Tuning an antibody against a bacterial BolA protein

The surface this antibody covers is mostly helical. One helix lies near the target's N terminus, a second comes later in the chain, and neighbouring loops complete a patch of mixed nonpolar, polar and charged side chains. The target is a bacterial BolA family transcriptional regulator, and the binder is an antibody Fv.

Target sequence: MITLETIQKTIESNLPGSQVQVVDLTGTGDHIEVTVVSKDFEGKSPLERHRMIYNMFGADVGGAIHALSIKARTPDAKTP

Starting design: VH: EVQLVQSGAEVKKPGASVKVSCKASGYTSTNNHFHWVRQAPGQGLEWIGYINTNLGTTTYRRKFQGRVTMTADTSTSTVYMELSSLRSEDTAVYYCARPRYPLNGNLMAYWGQGTLVTVSS VL: DVQVTQSPSSLSASVGDRVTITCRSSQSLLDPFGVFQLSWYLHKPGKAPQLLIYEASNRASGVPDRFSGSGSGTDFTLTISSLQPEDFATYYCQQDRHLPYTFGQGTKVEIK

Predicted structure:
Amino acid sequence: MITLETIQKTIESNLPGSQVQVVDLTGTGDHIEVTVVSKDFEGKSPLERHRMIYNMFGADVGGAIHALSIKARTPDAKTP
Amino acid sequence: EVQLVQSGAEVKKPGASVKVSCKASGYTSTNNHFHWVRQAPGQGLEWIGYINTNLGTTTYRRKFQGRVTMTADTSTSTVYMELSSLRSEDTAVYYCARPRYPLNGNLMAYWGQGTLVTVSS
Amino acid sequence: DVQVTQSPSSLSASVGDRVTITCRSSQSLLDPFGVFQLSWYLHKPGKAPQLLIYEASNRASGVPDRFSGSGSGTDFTLTISSLQPEDFATYYCQQDRHLPYTFGQGTKVEIK
Repeated sequence: MITLETIQKTIESNLPGSQVQVVDLTGTGDHIEVTVVSKDFEGKSPLERHRMIYNMFGADVGGAIHALSIKARTPDAKTP
Repeated sequence: EVQLVQSGAEVKKPGASVKVSCKASGYTSTNNHFHWVRQAPGQGLEWIGYINTNLGTTTYRRKFQGRVTMTADTSTSTVYMELSSLRSEDTAVYYCARPRYPLNGNLMAYWGQGTLVTVSS
Repeated sequence: DVQVTQSPSSLSASVGDRVTITCRSSQSLLDPFGVFQLSWYLHKPGKAPQLLIYEASNRASGVPDRFSGSGSGTDFTLTISSLQPEDFATYYCQQDRHLPYTFGQGTKVEIK
């Protein structure tokens, strides 16, 4: 069963030590935003970081997860 | 090191079902995509589908829809594929496979040893 | 379904030969991130398949440098620069861009 908790656990298991926030953007359970802070993003472009997260879900993006929006940061990055 | 150990060979009659297990070990998480692929005698590799144990979702190739069921038991680090209404053309070696990291759920980096399923009258 | 077609279906070669196998997809394998979702596997009878190349050109962990992948769009190549005795096997390309994921028909590399 896809839930915000299972999405969060998926990311946390793939990126040990990450900080993960998952938001249901529309209340429908399938338009999801994730904010991920991980040292594993160091040296990676924004596009590469997004692909890393998308690949955790494979074909479920565009399926059970209809829309996935990603904010991917390193631990030392300042927010504007 | 990741190891995938599958259940032993099966002989079945047409119309029966088979359930193949795939146990993950060696400091691996079962929270991943697990693919199933088969190879019939003299044929190439055929992708059957996968289970995403993190999400509890499955994706099946259309030709198997309605005959295949993939499940997981996270307490034993084991995934299963059950194929029902067996036909002689289902005779094949069945493999489970998973990515090295969940970061690419489509890659089949680690493979089980294969399970021969023979369907004969 | 997206078809991936290998050429040749079989070849005979000697240890030390350069071997080239091609894979052509009926649709582009480019993903939205600029990556080609094409992998190569080695398969010997009685053994599990082994991942060699992923994302068209990346060598999997532990795969010797003599294996390389290249290509783009719909046309891809696996090259073995100097064939070794352990390389006699059947090779498969596989796309994972479009469901259902599909394998090529295989290329059998035999001892001459």

Structures and outcomes alike come from computer prediction, with no assay behind them. Each round mutates the parent, meaning the best design so far. Binder residues are marked HC (heavy chain) or LC (light chain), unmarked residues are the target's, and numbering is sequential along each chain.

1. HC L55V shortens a CDR-H2 leucine that nestles among the target's I2, T6, I7, F57 and D60 and makes a backbone hydrogen bond with M1. The variant's predicted affinity decreases, so the parent stays. No reliable bound structure emerges, but valine is probably too short to fill this largely nonpolar site.

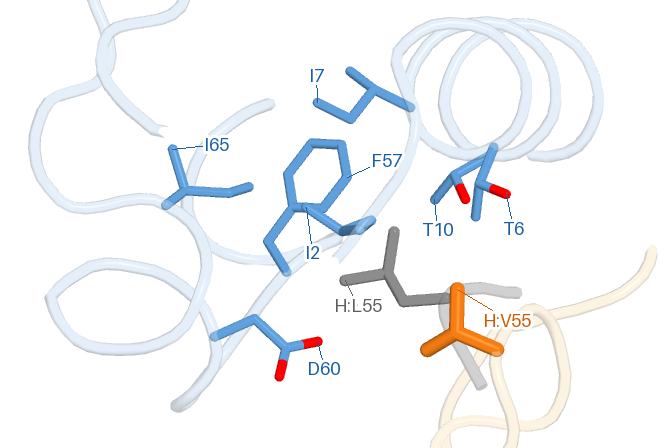
HC L55V among I2, T6, I7, F57 and D60, with the old side chain gray, the new one orange and target residues blue. These views use one predicted model apiece and draw its polar contacts as dashes; the text goes by what most predictions agree on, which may be fewer bonds.

2. HC L55W puts a large aromatic side chain in the same spot, where leucine meets I2, I7 and F57. Swapped into the parent, it impairs modelled binding and is dropped. The new contacts are uncertain. Since smaller and larger replacements both lose, the site seems to select for shape as well as hydrophobicity.

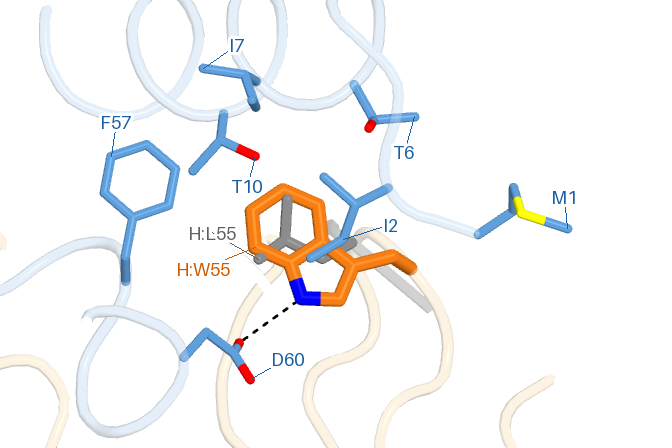
HC L55W with M1, I2, T6, I7, F57 and D60.

3. HC S29F + LC V35I changes a serine with no lasting target contact and a valine resting against R51. The pair is worth a look because it impairs predicted binding, and neither mutation is kept. Without a trustworthy model of the complex, the loss cannot be traced to either.

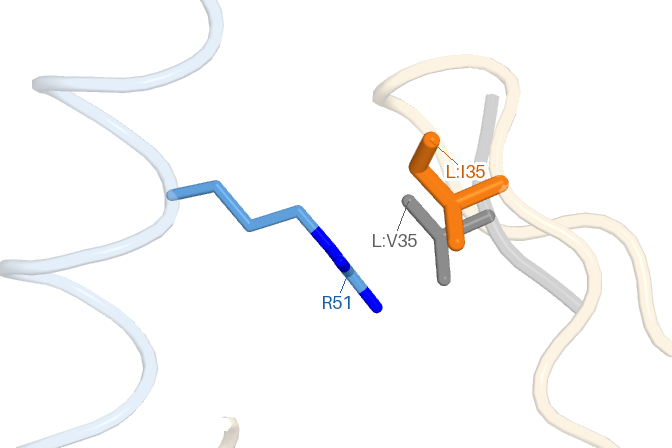
LC V35I beside R51.

4. HC P102M replaces a CDR-H3 proline that lies against N14. The binder is expected to bind about as before, and the parent stands. Methionine meets D40 and M52, and HC Y101 gains a hydrogen bond to D40, while HC L55 loses its bond to M1 and HC T57 leaves I2. Gains and losses may cancel.

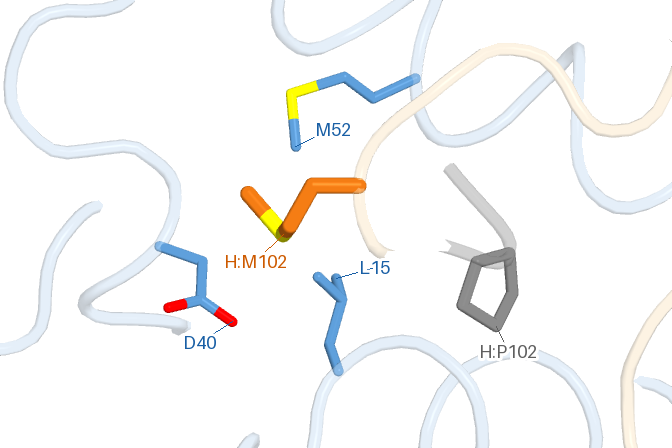
HC P102M with L15, D40 and M52, the old binder laid onto the new pose.

5. HC N106D puts a negative charge where asparagine grazes G58 and A59. By the prediction, the variant probably binds about as strongly, and it is not adopted. Aspartate finds no steady partner. Elsewhere, HC N31 and HC N54 gain hydrogen bonds to S13 and N14, HC L55 trades M1 and T6 for T10, and HC T57 leaves I2, apparently an even exchange.

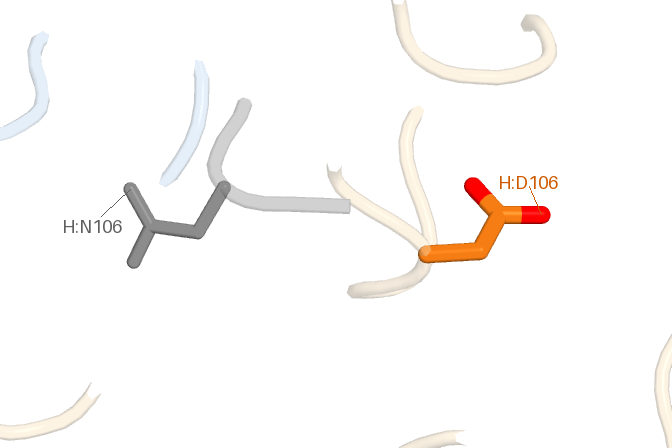
HC N106D, the old binder laid onto the new pose, with no target residue close enough to draw.

6. HC H33K + HC Y101T removes two rings, a histidine against F57 and a tyrosine brushing N14. Computed affinity decreases, and the parent stays. The variant cannot be placed confidently on the target. Flexible, charged lysine may be a poor partner for F57, though losing the tyrosine could matter as much.

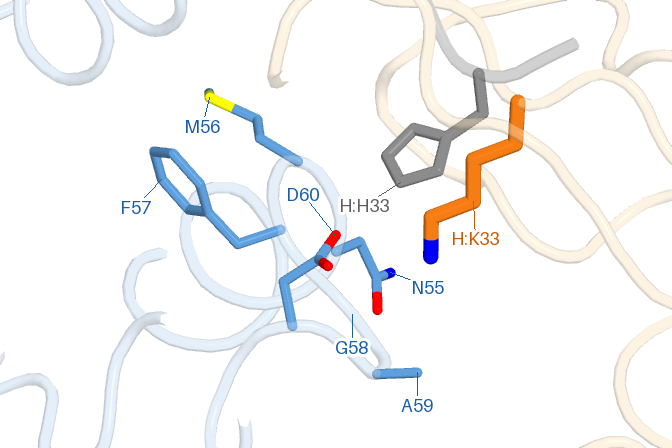
HC H33K beside the target stretch from N55 to D60.

7. LC F33V shrinks a CDR-L1 phenylalanine that sits against L47, H50, R51 and Y54. In the parent, this change impairs predicted binding, so it is discarded. The new geometry is unresolved, but valine is unlikely to cover as much of the helix as a broad ring does.

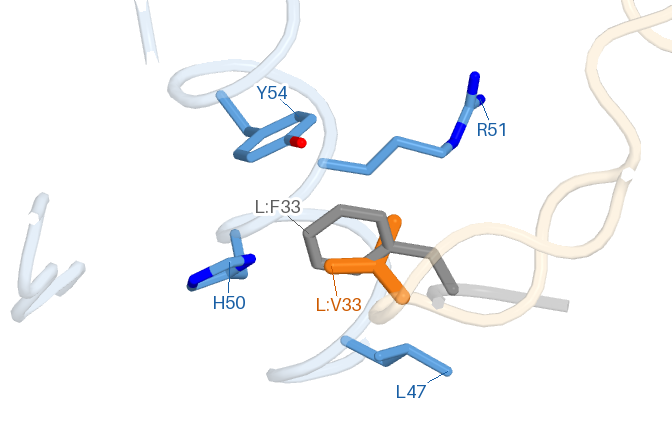
LC F33V with L47, H50, R51 and Y54.

8. HC H33N + HC N104T alters the histidine on F57 and an asparagine touching N55. This pair impairs modelled binding and is left behind, with no dependable structure to inspect. Both rounds that remove HC H33 lose ground, which hints that its ring is useful, but neither tests it alone.

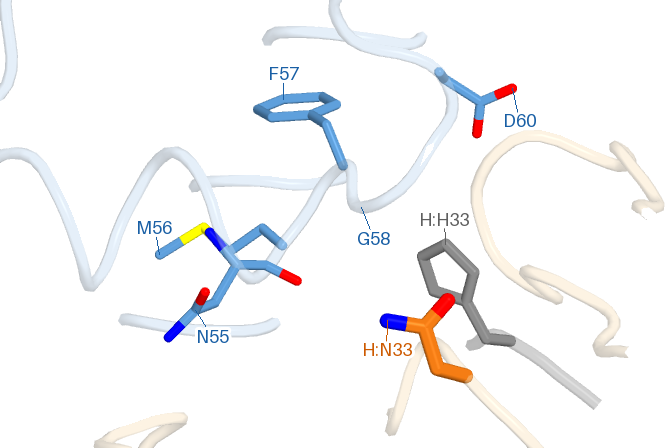
HC H33N near N55, M56, F57, G58 and D60.

9. HC G56Y + HC P102A replaces a glycine that skims M1 and the proline on N14. The binder is predicted to engage the target much as before, so the parent remains. The tyrosine reaches T6 and HC N54 gains a hydrogen bond to S13, while alanine hardly reaches N14. As in round 4, the proline looks replaceable.

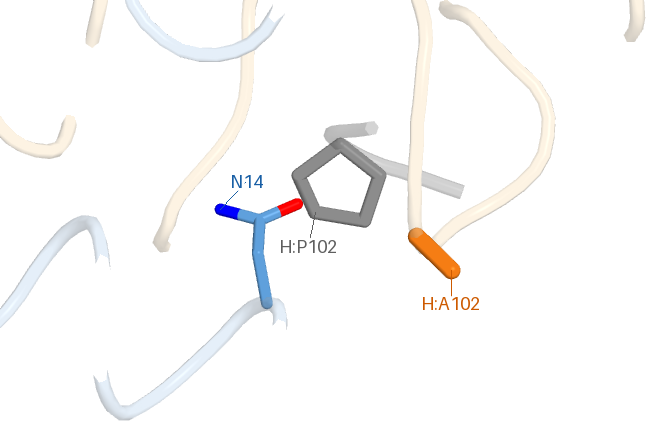
HC P102A beside N14, the old binder laid onto the new pose.

10. LC P32I changes a CDR-L1 proline that makes no steady contact with the target. The variant probably binds more strongly, according to the prediction, and becomes the parent. Isoleucine now leans on Y54, which LC F33 also touches. The added nonpolar contact seems to outweigh a lost salt bridge between LC D31 and R51.

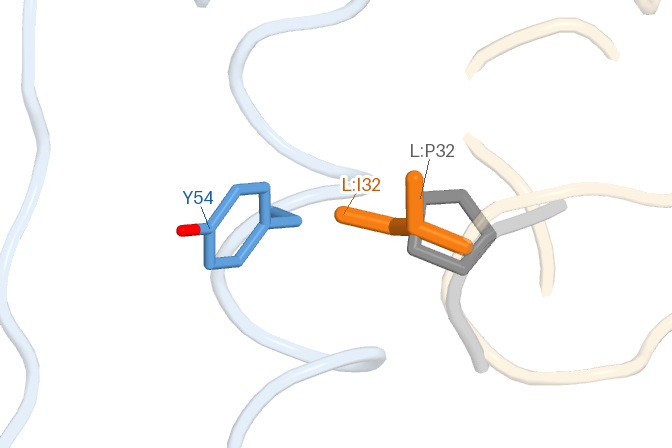
LC P32I beside Y54.

11. HC L55M + LC F33V changes both the leucine among I2, I7 and F57 and the phenylalanine spanning L47 to Y54. Predicted affinity decreases sharply, and the pair is rejected. No convincing pose is found. LC F33V already lost on its own, so the methionine's share is unknown.

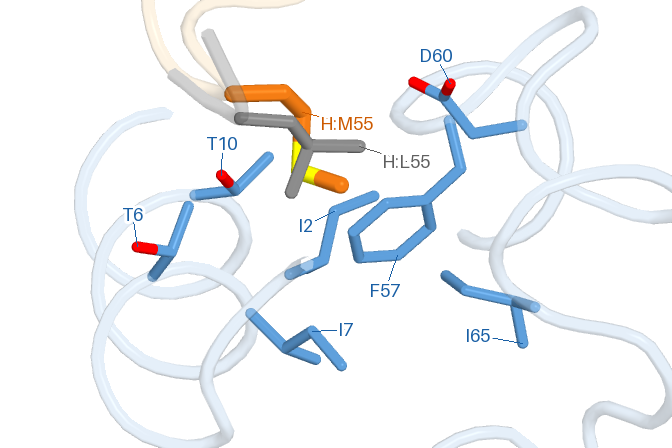
HC L55M among I2, T6, I7, F57, D60 and I65.

12. LC F33E puts an acid in place of the ring that covers L47, H50, R51 and Y54. Swapped into the parent, it severely impairs computed binding and is dropped. Glutamate could in principle pair with R51, but no reliable structure shows this. The site more likely depends on broad, nonpolar packing.

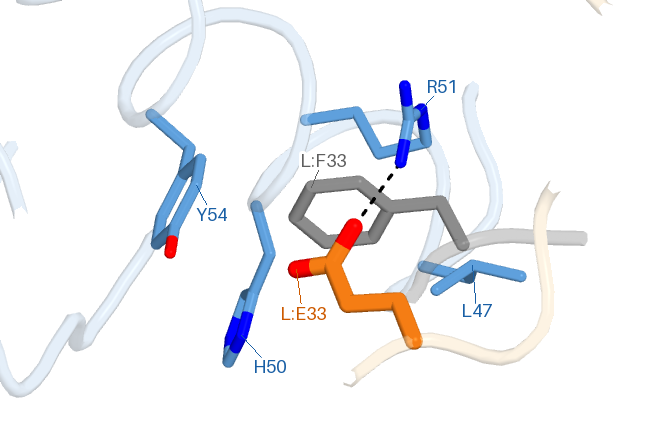
LC F33E with L47, H50, R51 and Y54.

13. HC P102I + LC F33L replaces the proline, which in this parent just brushes N55, and the same helix-covering phenylalanine. The combination greatly impairs predicted binding and is not kept. Its contacts are uncertain. Earlier tolerance at HC P102 points to the missing ring as the likelier cause, although leucine is never tested alone.

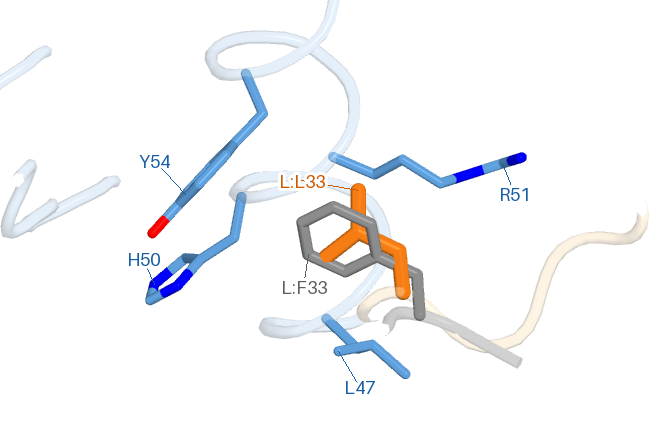
LC F33L with L47, H50, R51 and Y54, the variant laid onto the earlier design's pose.

14. HC Y101L exchanges a CDR-H3 tyrosine that now lies across N14 and M56. The binder is expected to bind less readily, so tyrosine stays. Leucine keeps N14 but loses M56, and a new contact between HC T30 and S13 apparently cannot compensate. The longer aromatic side chain seems better at bridging the two helices.

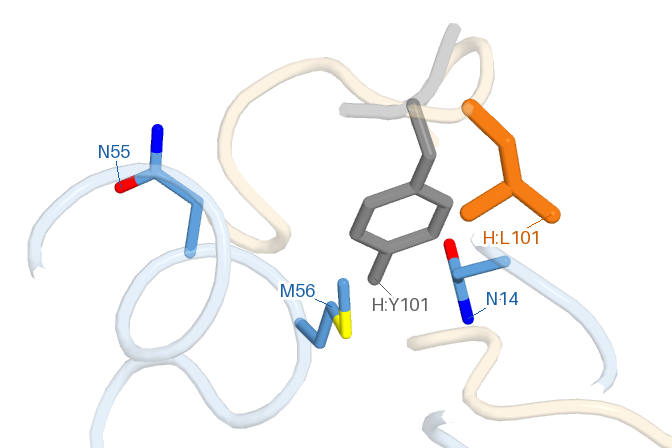
HC Y101L with N14, N55 and M56.

15. HC N54L + LC Q37A replaces an asparagine against T10 and a glutamine at the edge of R51. The variant probably binds more strongly in the model, and both mutations carry forward. Leucine still touches T10, alanine has no steady contact, and HC N104 gains a hydrogen bond to N55. Leucine may suit the methyl group of T10, but the two effects cannot be separated.

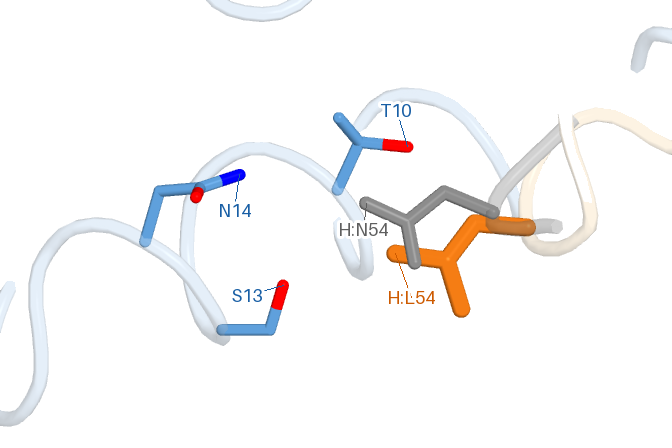
HC N54L with T10, S13 and N14.

16. HC N52D turns an asparagine that hydrogen-bonds to D60 into an acid of nearly the same shape. Predicted affinity falls steeply, and the parent stays. The aspartate sits close to D60, so the likely cause is that a hydrogen bond donor has given way to a repelling negative charge.

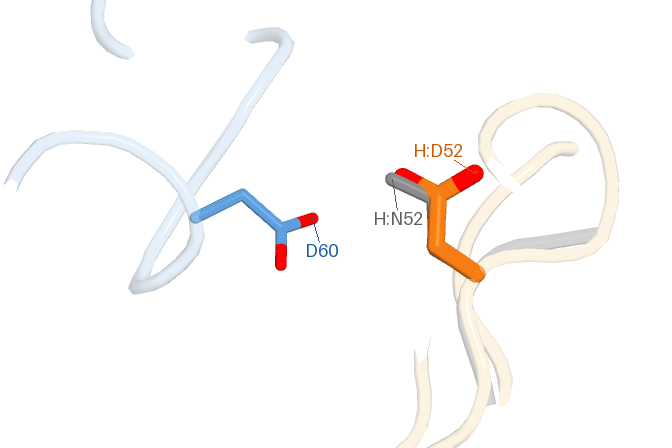
HC N52D beside D60.

17. LC Y101F removes the hydroxyl from a CDR-L3 tyrosine that lightly touches A59. Introduced into the parent, it boosts predicted binding and is kept. Phenylalanine touches A59 just as lightly, so the contacts do not explain the gain.

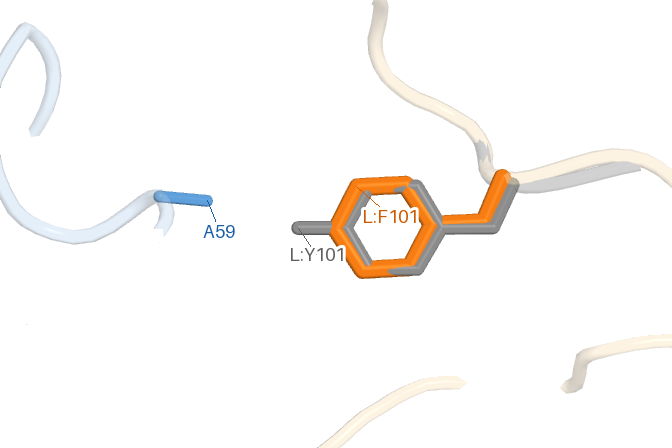
LC Y101F beside A59.

18. HC T58I + HC P99A changes residues in CDR-H2 and CDR-H3, neither in steady contact with the target. The pair is worth a look because it improves modelled binding, and both mutations are retained. Neither new side chain engages the target, but HC T57 now presses against D60. An indirect effect on loop shape is plausible, from either mutation or both.

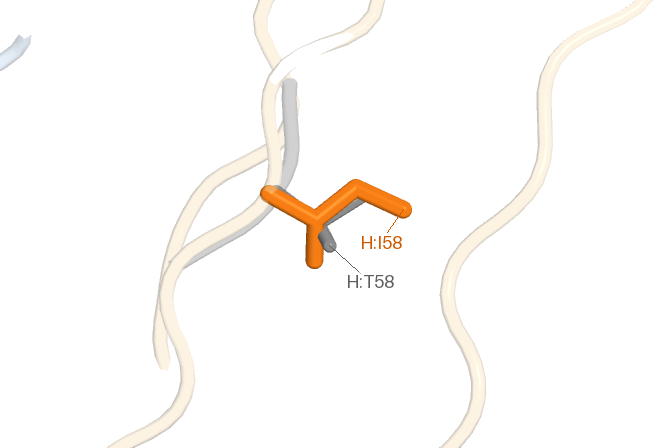
HC T58I, with no target residue close enough to draw.

The best design is the one from round 18, carrying HC N54L + HC T58I + HC P99A + LC P32I + LC Q37A + LC Y101F. It is predicted to bind far better than the starting design, and its interface is modelled with confidence.

Final design: VH: EVQLVQSGAEVKKPGASVKVSCKASGYTSTNNHFHWVRQAPGQGLEWIGYINTLLGTITYRRKFQGRVTMTADTSTSTVYMELSSLRSEDTAVYYCARARYPLNGNLMAYWGQGTLVTVSS VL: DVQVTQSPSSLSASVGDRVTITCRSSQSLLDIFGVFALSWYLHKPGKAPQLLIYEASNRASGVPDRFSGSGSGTDFTLTISSLQPEDFATYYCQQDRHLPFTFGQGTKVEIK

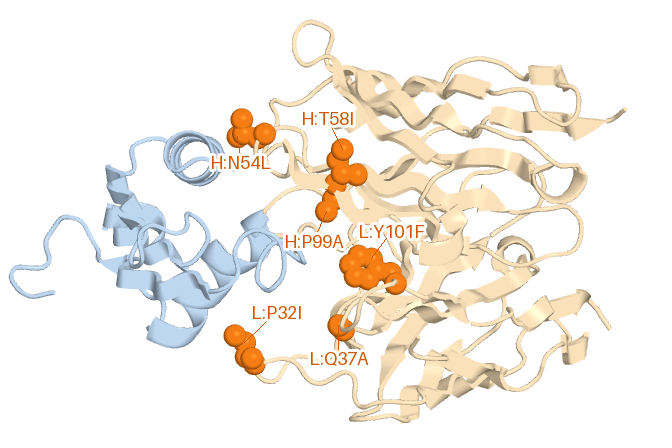
The whole final complex, with the target pale blue, the binder pale orange and side chains that differ from the start as orange spheres.

For this target, the predictions favor two nonpolar anchors. One is leucine at HC 55, fitted among I2, T6, I7 and F57, where valine and tryptophan both fare worse. The other is phenylalanine at LC 33, spread over L47, H50, R51 and Y54, with isoleucine at LC 32 extending the cover of Y54. Tyrosine at HC 101 links the two helices through N14 and M56.

They also favor matched polar partners. D60 takes hydrogen bonds from HC H33, HC Y50, HC N52 and HC T57, with the clearest evidence for a neutral amide at HC 52. N55 bonds to HC N104 and the CDR-H3 backbone, while R51 pairs with LC E55. Phenylalanine is preferred to tyrosine at LC 101, and the other retained mutations are supported only as pairs.

The changes to avoid, by these predictions, are an acid facing D60, a smaller or much bulkier side chain at HC 55, and the loss of the aromatic ring at LC 33 or HC 101.